# Sequence changes in a minibinder against a DUF402 protein

The target was a DUF402 domain-containing protein from Actinomycetes.

Target sequence: MRTDRRVRRLVTADATWYWSVRQRVEPDYADCRVTLSLFTDAPTKGTGRRVSFVFAPTPTGVISNCYFESGTVIRLPDRHWLNLYEPGTVRRLLDAAAPALERQPAEKALELDGWRYFEDASLRQ

Starting binder sequence: DEDEEVYLIVEYVDKEGRSRELEIEEVKKSEFKKKVKEAAKKAKKLIGDDDELEANVAEDKNGNYDVKIFSKKDKGYYTRRMKDAKIFRISVN

Modelled complex:
């Protein structure tokens, strides 16, 4: 069994974030989602703030190769995609979520619908 | 409609073992195997001209085909832990 658990680093003006991508496939493909998780501070310390972008499949939101952990999410019908292993994409998602983070400064963990932020994370616009 | 069009979403594994998007194409459901074989021919140079290729194909919840094309030498890694009856392999030359 292979699970990509490598934690990567992203430095912003305000903080150092550590991030990883995890993909889950339920039996018979009842659920196939990918989650981008970010923490301020090292995740193994269990401190700081956590933000998760959850990409669950929808009729227009596809998780590419969900059983192989490719990290790619696709919006149909326009066929644009995000590769969640690209640091630029991760930074744009985090930047797009900044208002949600600022509205809840005491909240240690936020789980966000990643599709809401897809357009802002795209290089188009 | 028996010949409905669905998306064929194709990735391949490159020479360094990285997953890459190859193409996303609307295809007739009846023609998906032919389209997978065509995609594999495009991917041959990107994976390895001397490699024998295989493709894993899965139908997702929305009826789209999710395809990964890879070198046969990596077969065990890319098929482990798959337990879905709708996942099958297409041999390509």

All structures and binding effects described here were predicted by computation, and none was measured.

## Y to E at position 77, D to N at position 84

This variant scored far below the starting sequence, its parent. On the binder, Y77 in helix 2 had made no consistent contact, and loop residue D84 had only grazed target D28. The variant could not be placed reliably on the target, which those sparse contacts did not explain.

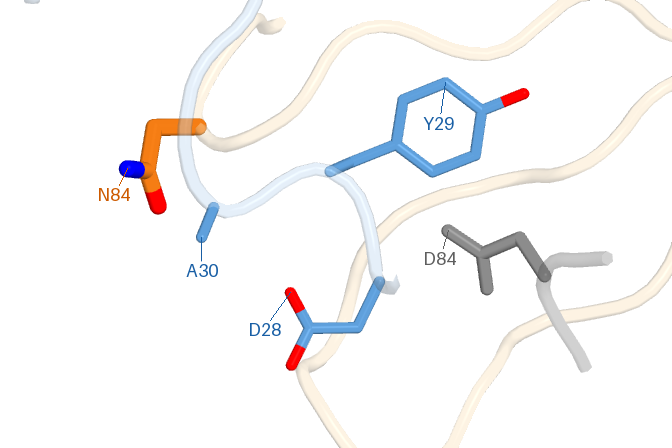
D to N at position 84, overlaid on the parent's pose, with the old side chain gray, the new one orange and target D28, Y29 and A30 blue. These views use one predicted model apiece and draw its polar contacts as dashes; a bond that most other predictions lack is treated as absent in the text.

## E to N at position 11, N to F at position 64

The result was a large predicted loss. Binder E11, in strand 1, had hydrogen-bonded to target S64, N65 and S70, while binder N64, in strand 4, had just reached target V62 and L76. No dependable complex emerged. The shorter, uncharged N11 may have missed those polar partners, although the bulky F64 could also have interfered.

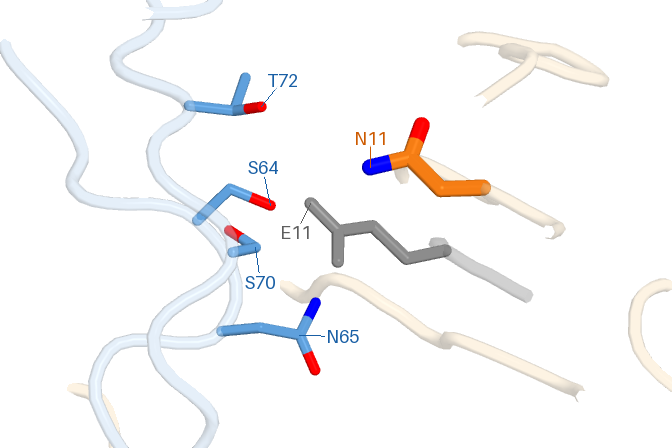
E to N at position 11, overlaid on the parent's pose beside target S64, N65, S70 and T72.

## A to I at position 58, N to P at position 62

The pair came out far behind in the prediction. Binder A58, in strand 3, had rested against target Y29, and the binder's loop residue N62 had hydrogen-bonded to the backbone of target T58. Isoleucine needs more room and proline cannot donate a hydrogen bond, so either might explain the variant's uncertain placement.

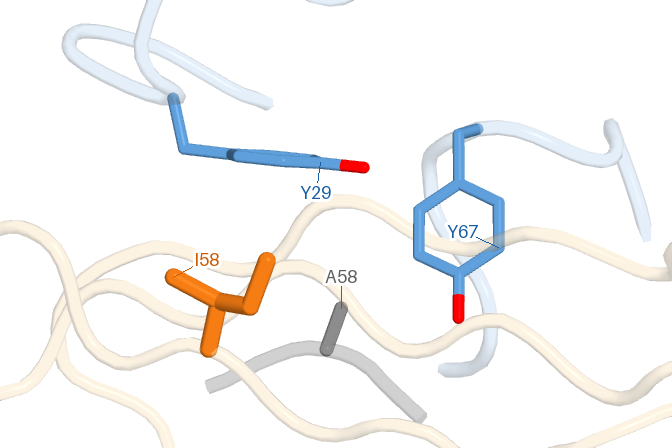
A to I at position 58, superimposed on the parent's pose near target Y29 and Y67.

## R to Y at position 80, M to Y at position 82

Predicted affinity was much lower with these two changes in helix 2. Binder M82 had lain against target Y67, whereas binder R80 had no regular partner. A rigid ring may have fitted worse than flexible methionine, but without a trustworthy pose the cause stayed open.

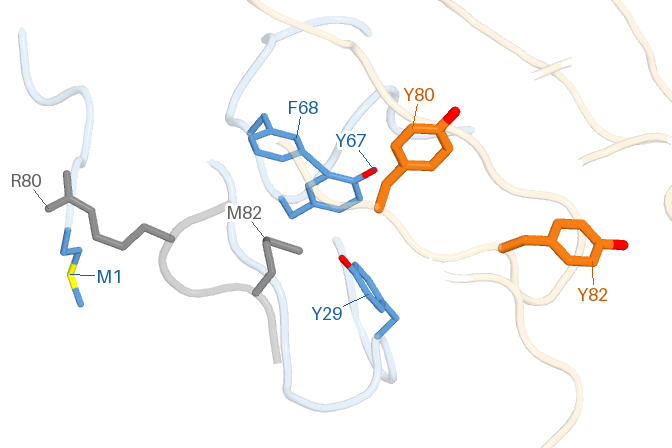
R to Y at position 80 and M to Y at position 82, overlaid on the parent's pose with target M1, Y29, Y67 and F68.

## E to I at position 21, N to L at position 56

These changes brought a large predicted gain, and the variant became the parent sequence. In binder strand 2, I21 kept the contact E21 had made with target W81 and added target T72. In binder strand 3, L56 only brushed target F68, against which N56 had packed.

Binder K61 also gained target Y29, while hydrogen bonds from binder E11 and V67 to target N65 disappeared. Replacing a charge with a hydrophobic side chain beside the tryptophan plausibly helped, but neither change was tested alone.

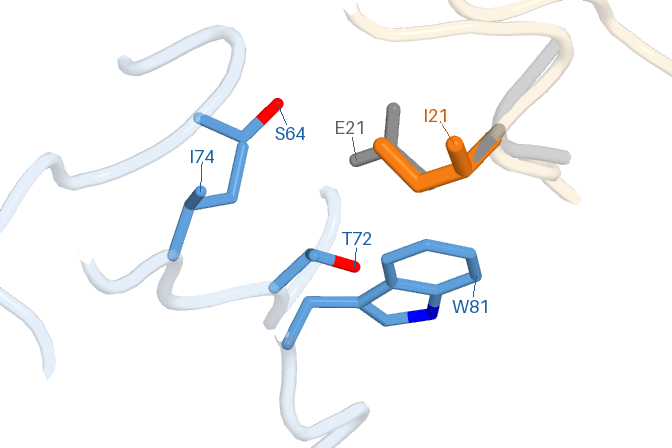
E to I at position 21, with target S64, T72, I74 and W81.

## I to T at position 9, K to Q at position 83

Together, these were predicted to weaken binding sharply. In binder strand 1, T9 still touched target I74, as I9 had, and position 83 in helix 2 had no lasting contact in either form. Smaller and more polar, threonine may have covered the hydrophobic I74 less well even though the contact survived.

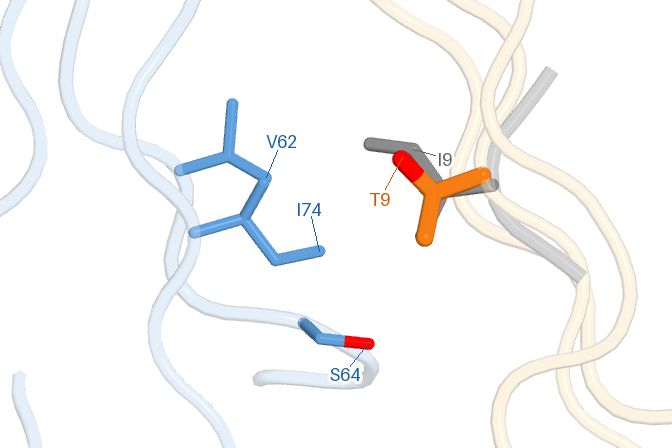
I to T at position 9, with target V62, S64 and I74.

## I to V at position 9, E to N at position 26

The variant scored far below the parent sequence. Binder V9 stayed against target I74, and binder position 26, in strand 2, only skimmed target R79 before and after. Both shorter replacements for I9 had now accompanied losses, suggesting that size mattered there. Removing a negative charge near R79 could also have contributed.

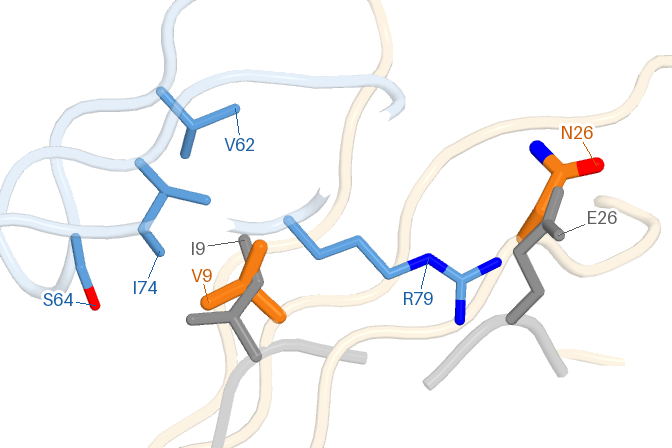
I to V at position 9 and E to N at position 26, with target V62, S64, I74 and R79.

## E to D at position 16, M to W at position 82

Predicted affinity was essentially unchanged, and the parent sequence was kept. The binder's loop position 16 had no stable contact with either side chain. Binder M82 had leaned on target Y67 and F68, while W82 held no steady contact, so that packing appeared dispensable in this parent.

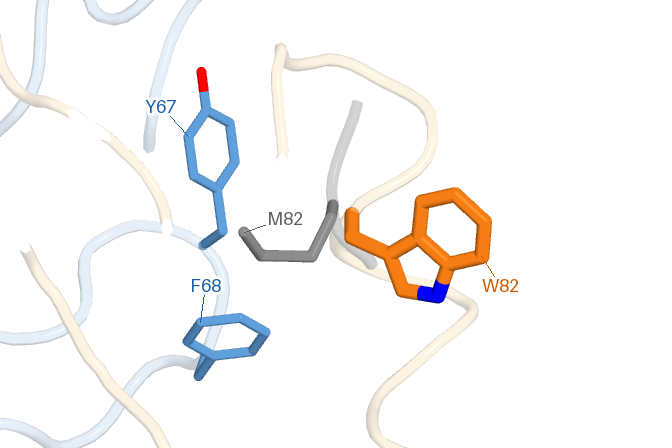
M to W at position 82, with target Y67 and F68.

## E to Q at position 16, R to M at position 81

This pair came out about level in the prediction and was not carried forward. Binder R81, in helix 2, had formed a salt bridge with target E69, hydrogen-bonded to the backbone of target Y67 and touched target F68. M81 kept only the F68 contact, and binder position 16 stayed unengaged. New contacts from binder L56 to target F68 and binder D84 to target Y67 may have compensated.

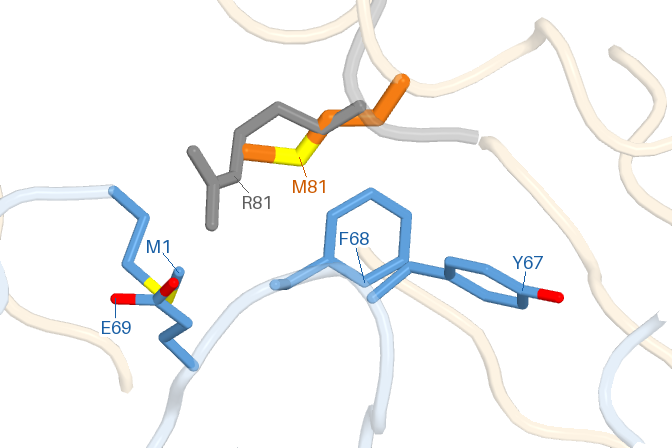
R to M at position 81, with target M1, Y67, F68 and E69.

## E to D at position 16, D to P at position 66

The variant scored above the parent sequence and replaced it. In binder strand 4, D66 had hydrogen-bonded to target Y29 and the backbone of target N65. P66 instead sat against target Y67 and F68, and the binder shifted, bringing its A58 onto Y67 and its K61 into a hydrogen bond with the backbone of target A30.

A nonpolar ring probably suited this aromatic patch better than a carboxylate. Binder D16 seemed the less likely cause, since it had no persistent contact and had already appeared in a neutral variant.

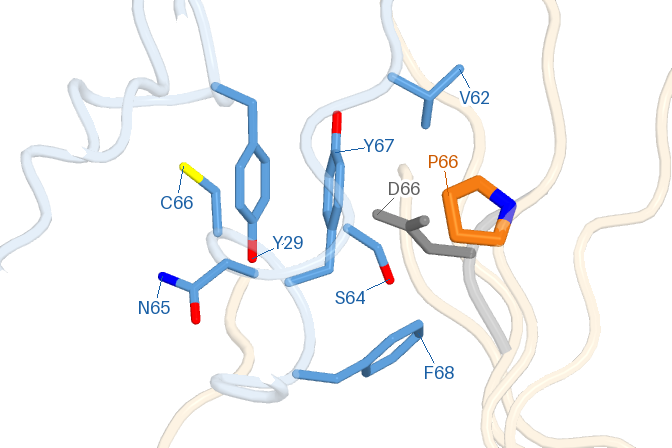
D to P at position 66, with target Y29, V62, N65, Y67 and F68.

## A to G at position 58, V to Y at position 67

A large predicted loss followed. Binder A58 had packed against target Y67, and binder V67, in strand 4, had made only glancing contact with target F68. The variant had no convincing pose. Glycine removes a methyl group and tends to destabilize strands, while tyrosine adds bulk, so either could have disturbed the sheet.

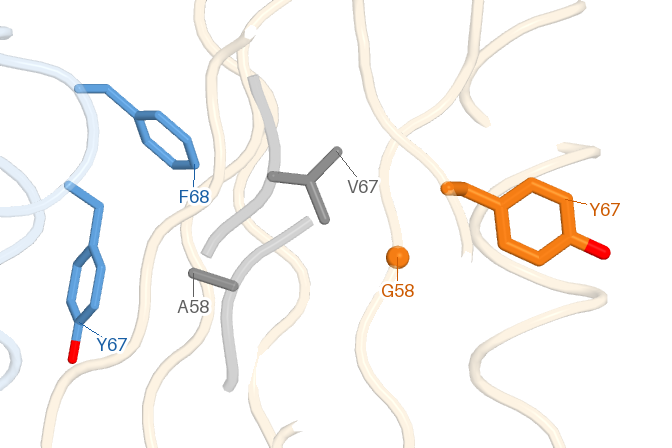
A to G at position 58 and V to Y at position 67, overlaid on the parent's pose with target Y67 and F68.

## A to G at position 58, D to N at position 60

These two changes in strand 3 left predicted affinity far lower. Binder A58 and D60 had both contacted target Y67, but G58 had no regular partner and N60 only grazed target V62. Hydrogen bonds to target S64, A30 and E69 also vanished. Losing the hold on Y67 was a plausible cause, though the two changes could not be separated.

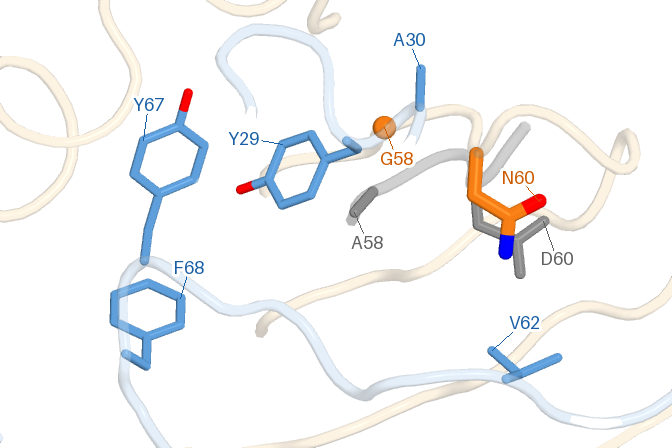
A to G at position 58 and D to N at position 60, with target Y29, A30, V62, Y67 and F68.

## E to D at position 52, P to L at position 66

This combination was predicted to strengthen binding and became the parent sequence. Binder L66 kept proline's contacts with target Y67 and F68 and also reached target V62. The binder's loop position 52 had no consistent contact before or after. Leucine's longer hydrophobic side chain therefore offered the likelier explanation, though it was not tested alone.

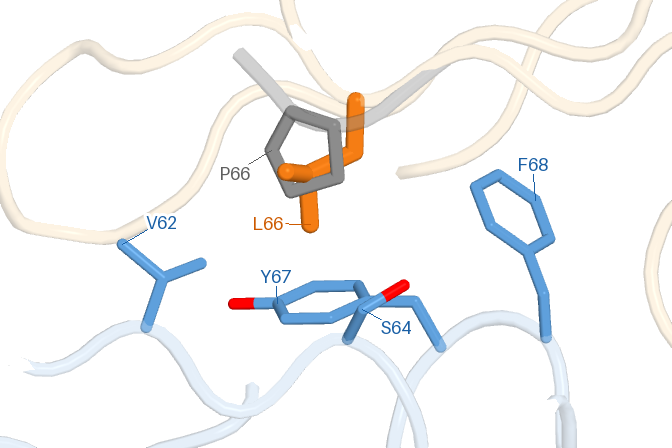
P to L at position 66, with target V62, S64, Y67 and F68.

## E to D at position 11, I to L at position 24

In the prediction, this variant came out far behind. Binder E11 had hydrogen-bonded to target S64, S70 and T72, whereas D11 scarcely reached the serines. In binder strand 2, L24 kept the backbone hydrogen bond and packing with target R79 and added target I74 and W81. Binder S19 lost its backbone bond to target N83. As with the earlier N11, a shortened reach at position 11 may have been costly, even with the charge preserved.

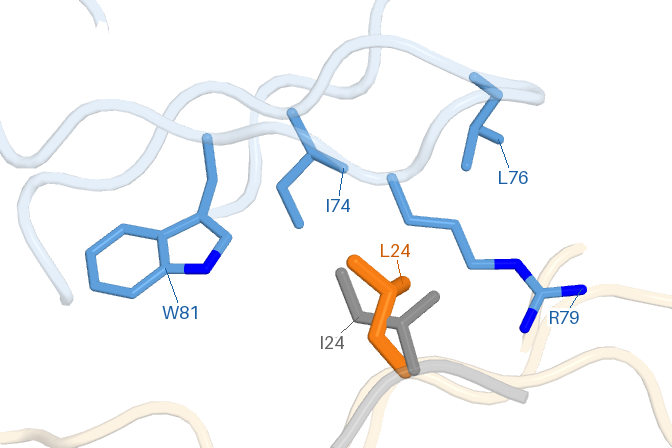
I to L at position 24, with target I74, L76, R79 and W81.

## I to Y at position 21, D to I at position 84

The pair scored far below the parent sequence. Binder Y21 retained target T72 and W81 and added I74. Binder I84 touched target Y29 and Y67 but lacked the hydrogen bond D84 had made to Y29. The binder moved, losing contacts from its Y7, S19 and A58. The larger ring or the missing bond might have caused that displacement.

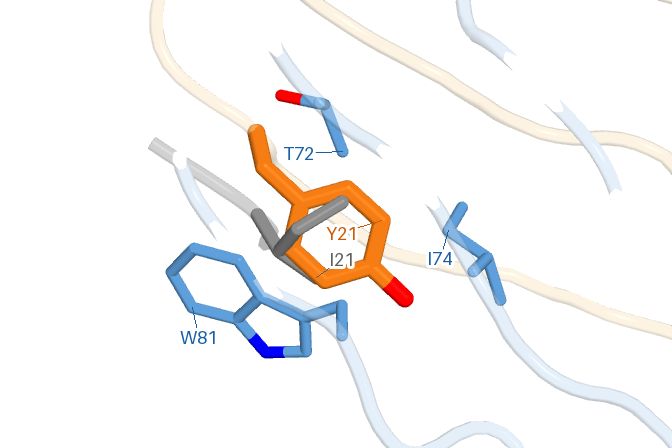
I to Y at position 21, with target T72, I74 and W81.

## L to V at position 56, K to T at position 68

There was no clear predicted gain or loss, so the parent sequence stayed. Both binder positions remained against target F68. In binder strand 4, T68 hydrogen-bonded to target N65, whereas K68 had bonded to the backbone of target F68. The pose shifted, and new packing of binder A58, D60 and K61 against target Y29 may have offset lost bonds to target S64 and N83.

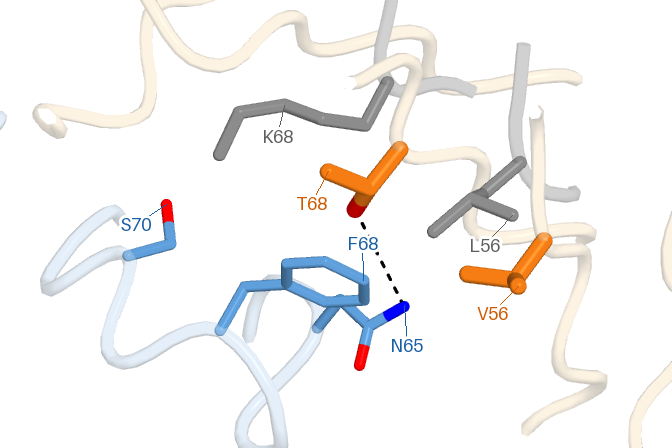
L to V at position 56 and K to T at position 68, with target N65, F68 and S70.

## Y to L at position 7, D to I at position 84

These changes were predicted to weaken binding greatly. In binder strand 1, Y7 had spanned target L76 and P77, but L7 reached only L76. Binder I84 met target P27 and Y67 in place of Y29, and the pose shifted. Both variants with I84 had lost the hydrogen bond to Y29, suggesting that it mattered, although reduced coverage at position 7 could also have contributed.

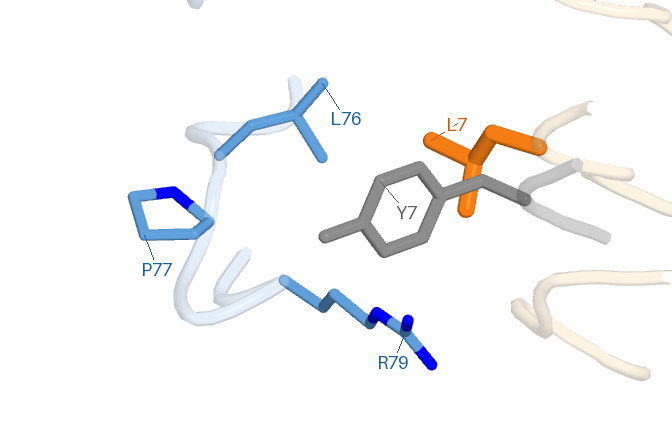
Y to L at position 7, with target L76, P77 and R79.

## The final sequence and what the predictions favored

The best design was the variant that introduced D52 and L66, and it scored far above the start. It carried E to D at position 16, E to I at position 21, E to D at position 52, N to L at position 56 and D to L at position 66.

Final binder sequence: DEDEEVYLIVEYVDKDGRSRILEIEEVKKSEFKKKVKEAAKKAKKLIGDDDDLEALVAEDKNGNYLVKIFSKKDKGYYTRRMKDAKIFRISVN

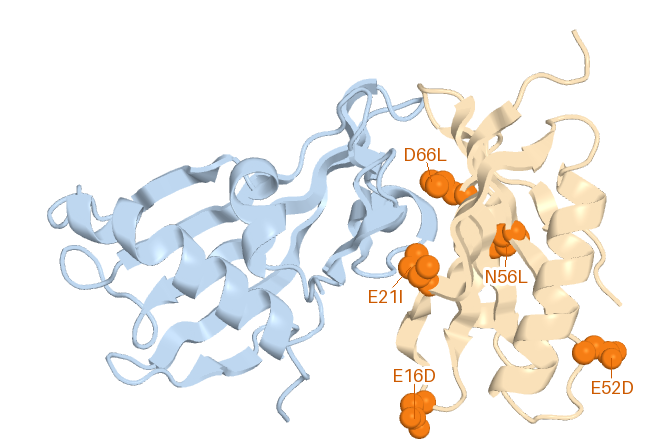
The final complex, with the target pale blue, the binder pale orange and side chains that differ from the start as orange spheres.

The predictions favored hydrophobic side chains of the right size on two target surfaces, though the paired changes made each assignment an inference. Around target V62, Y67 and F68, they favored leucine at binder position 66, supported by a small A58 and an aliphatic residue at 56. Across target I74, L76, P77 and W81, they favored isoleucine at binder positions 9 and 21 and tyrosine at 7.

Among polar contacts, they favored the full reach of binder E11 to target S64, S70 and T72, and binder D84 bonded to target Y29. The best model also held target R79 through the backbone of binder I24 and a salt bridge from binder E26.

Binder positions 16, 68 and 81 tolerated the replacements tried. The predictions argued against shortening binder residues 9 or 11, putting glycine or isoleucine at 58, placing a large ring at 21, or giving up the aspartate at 84.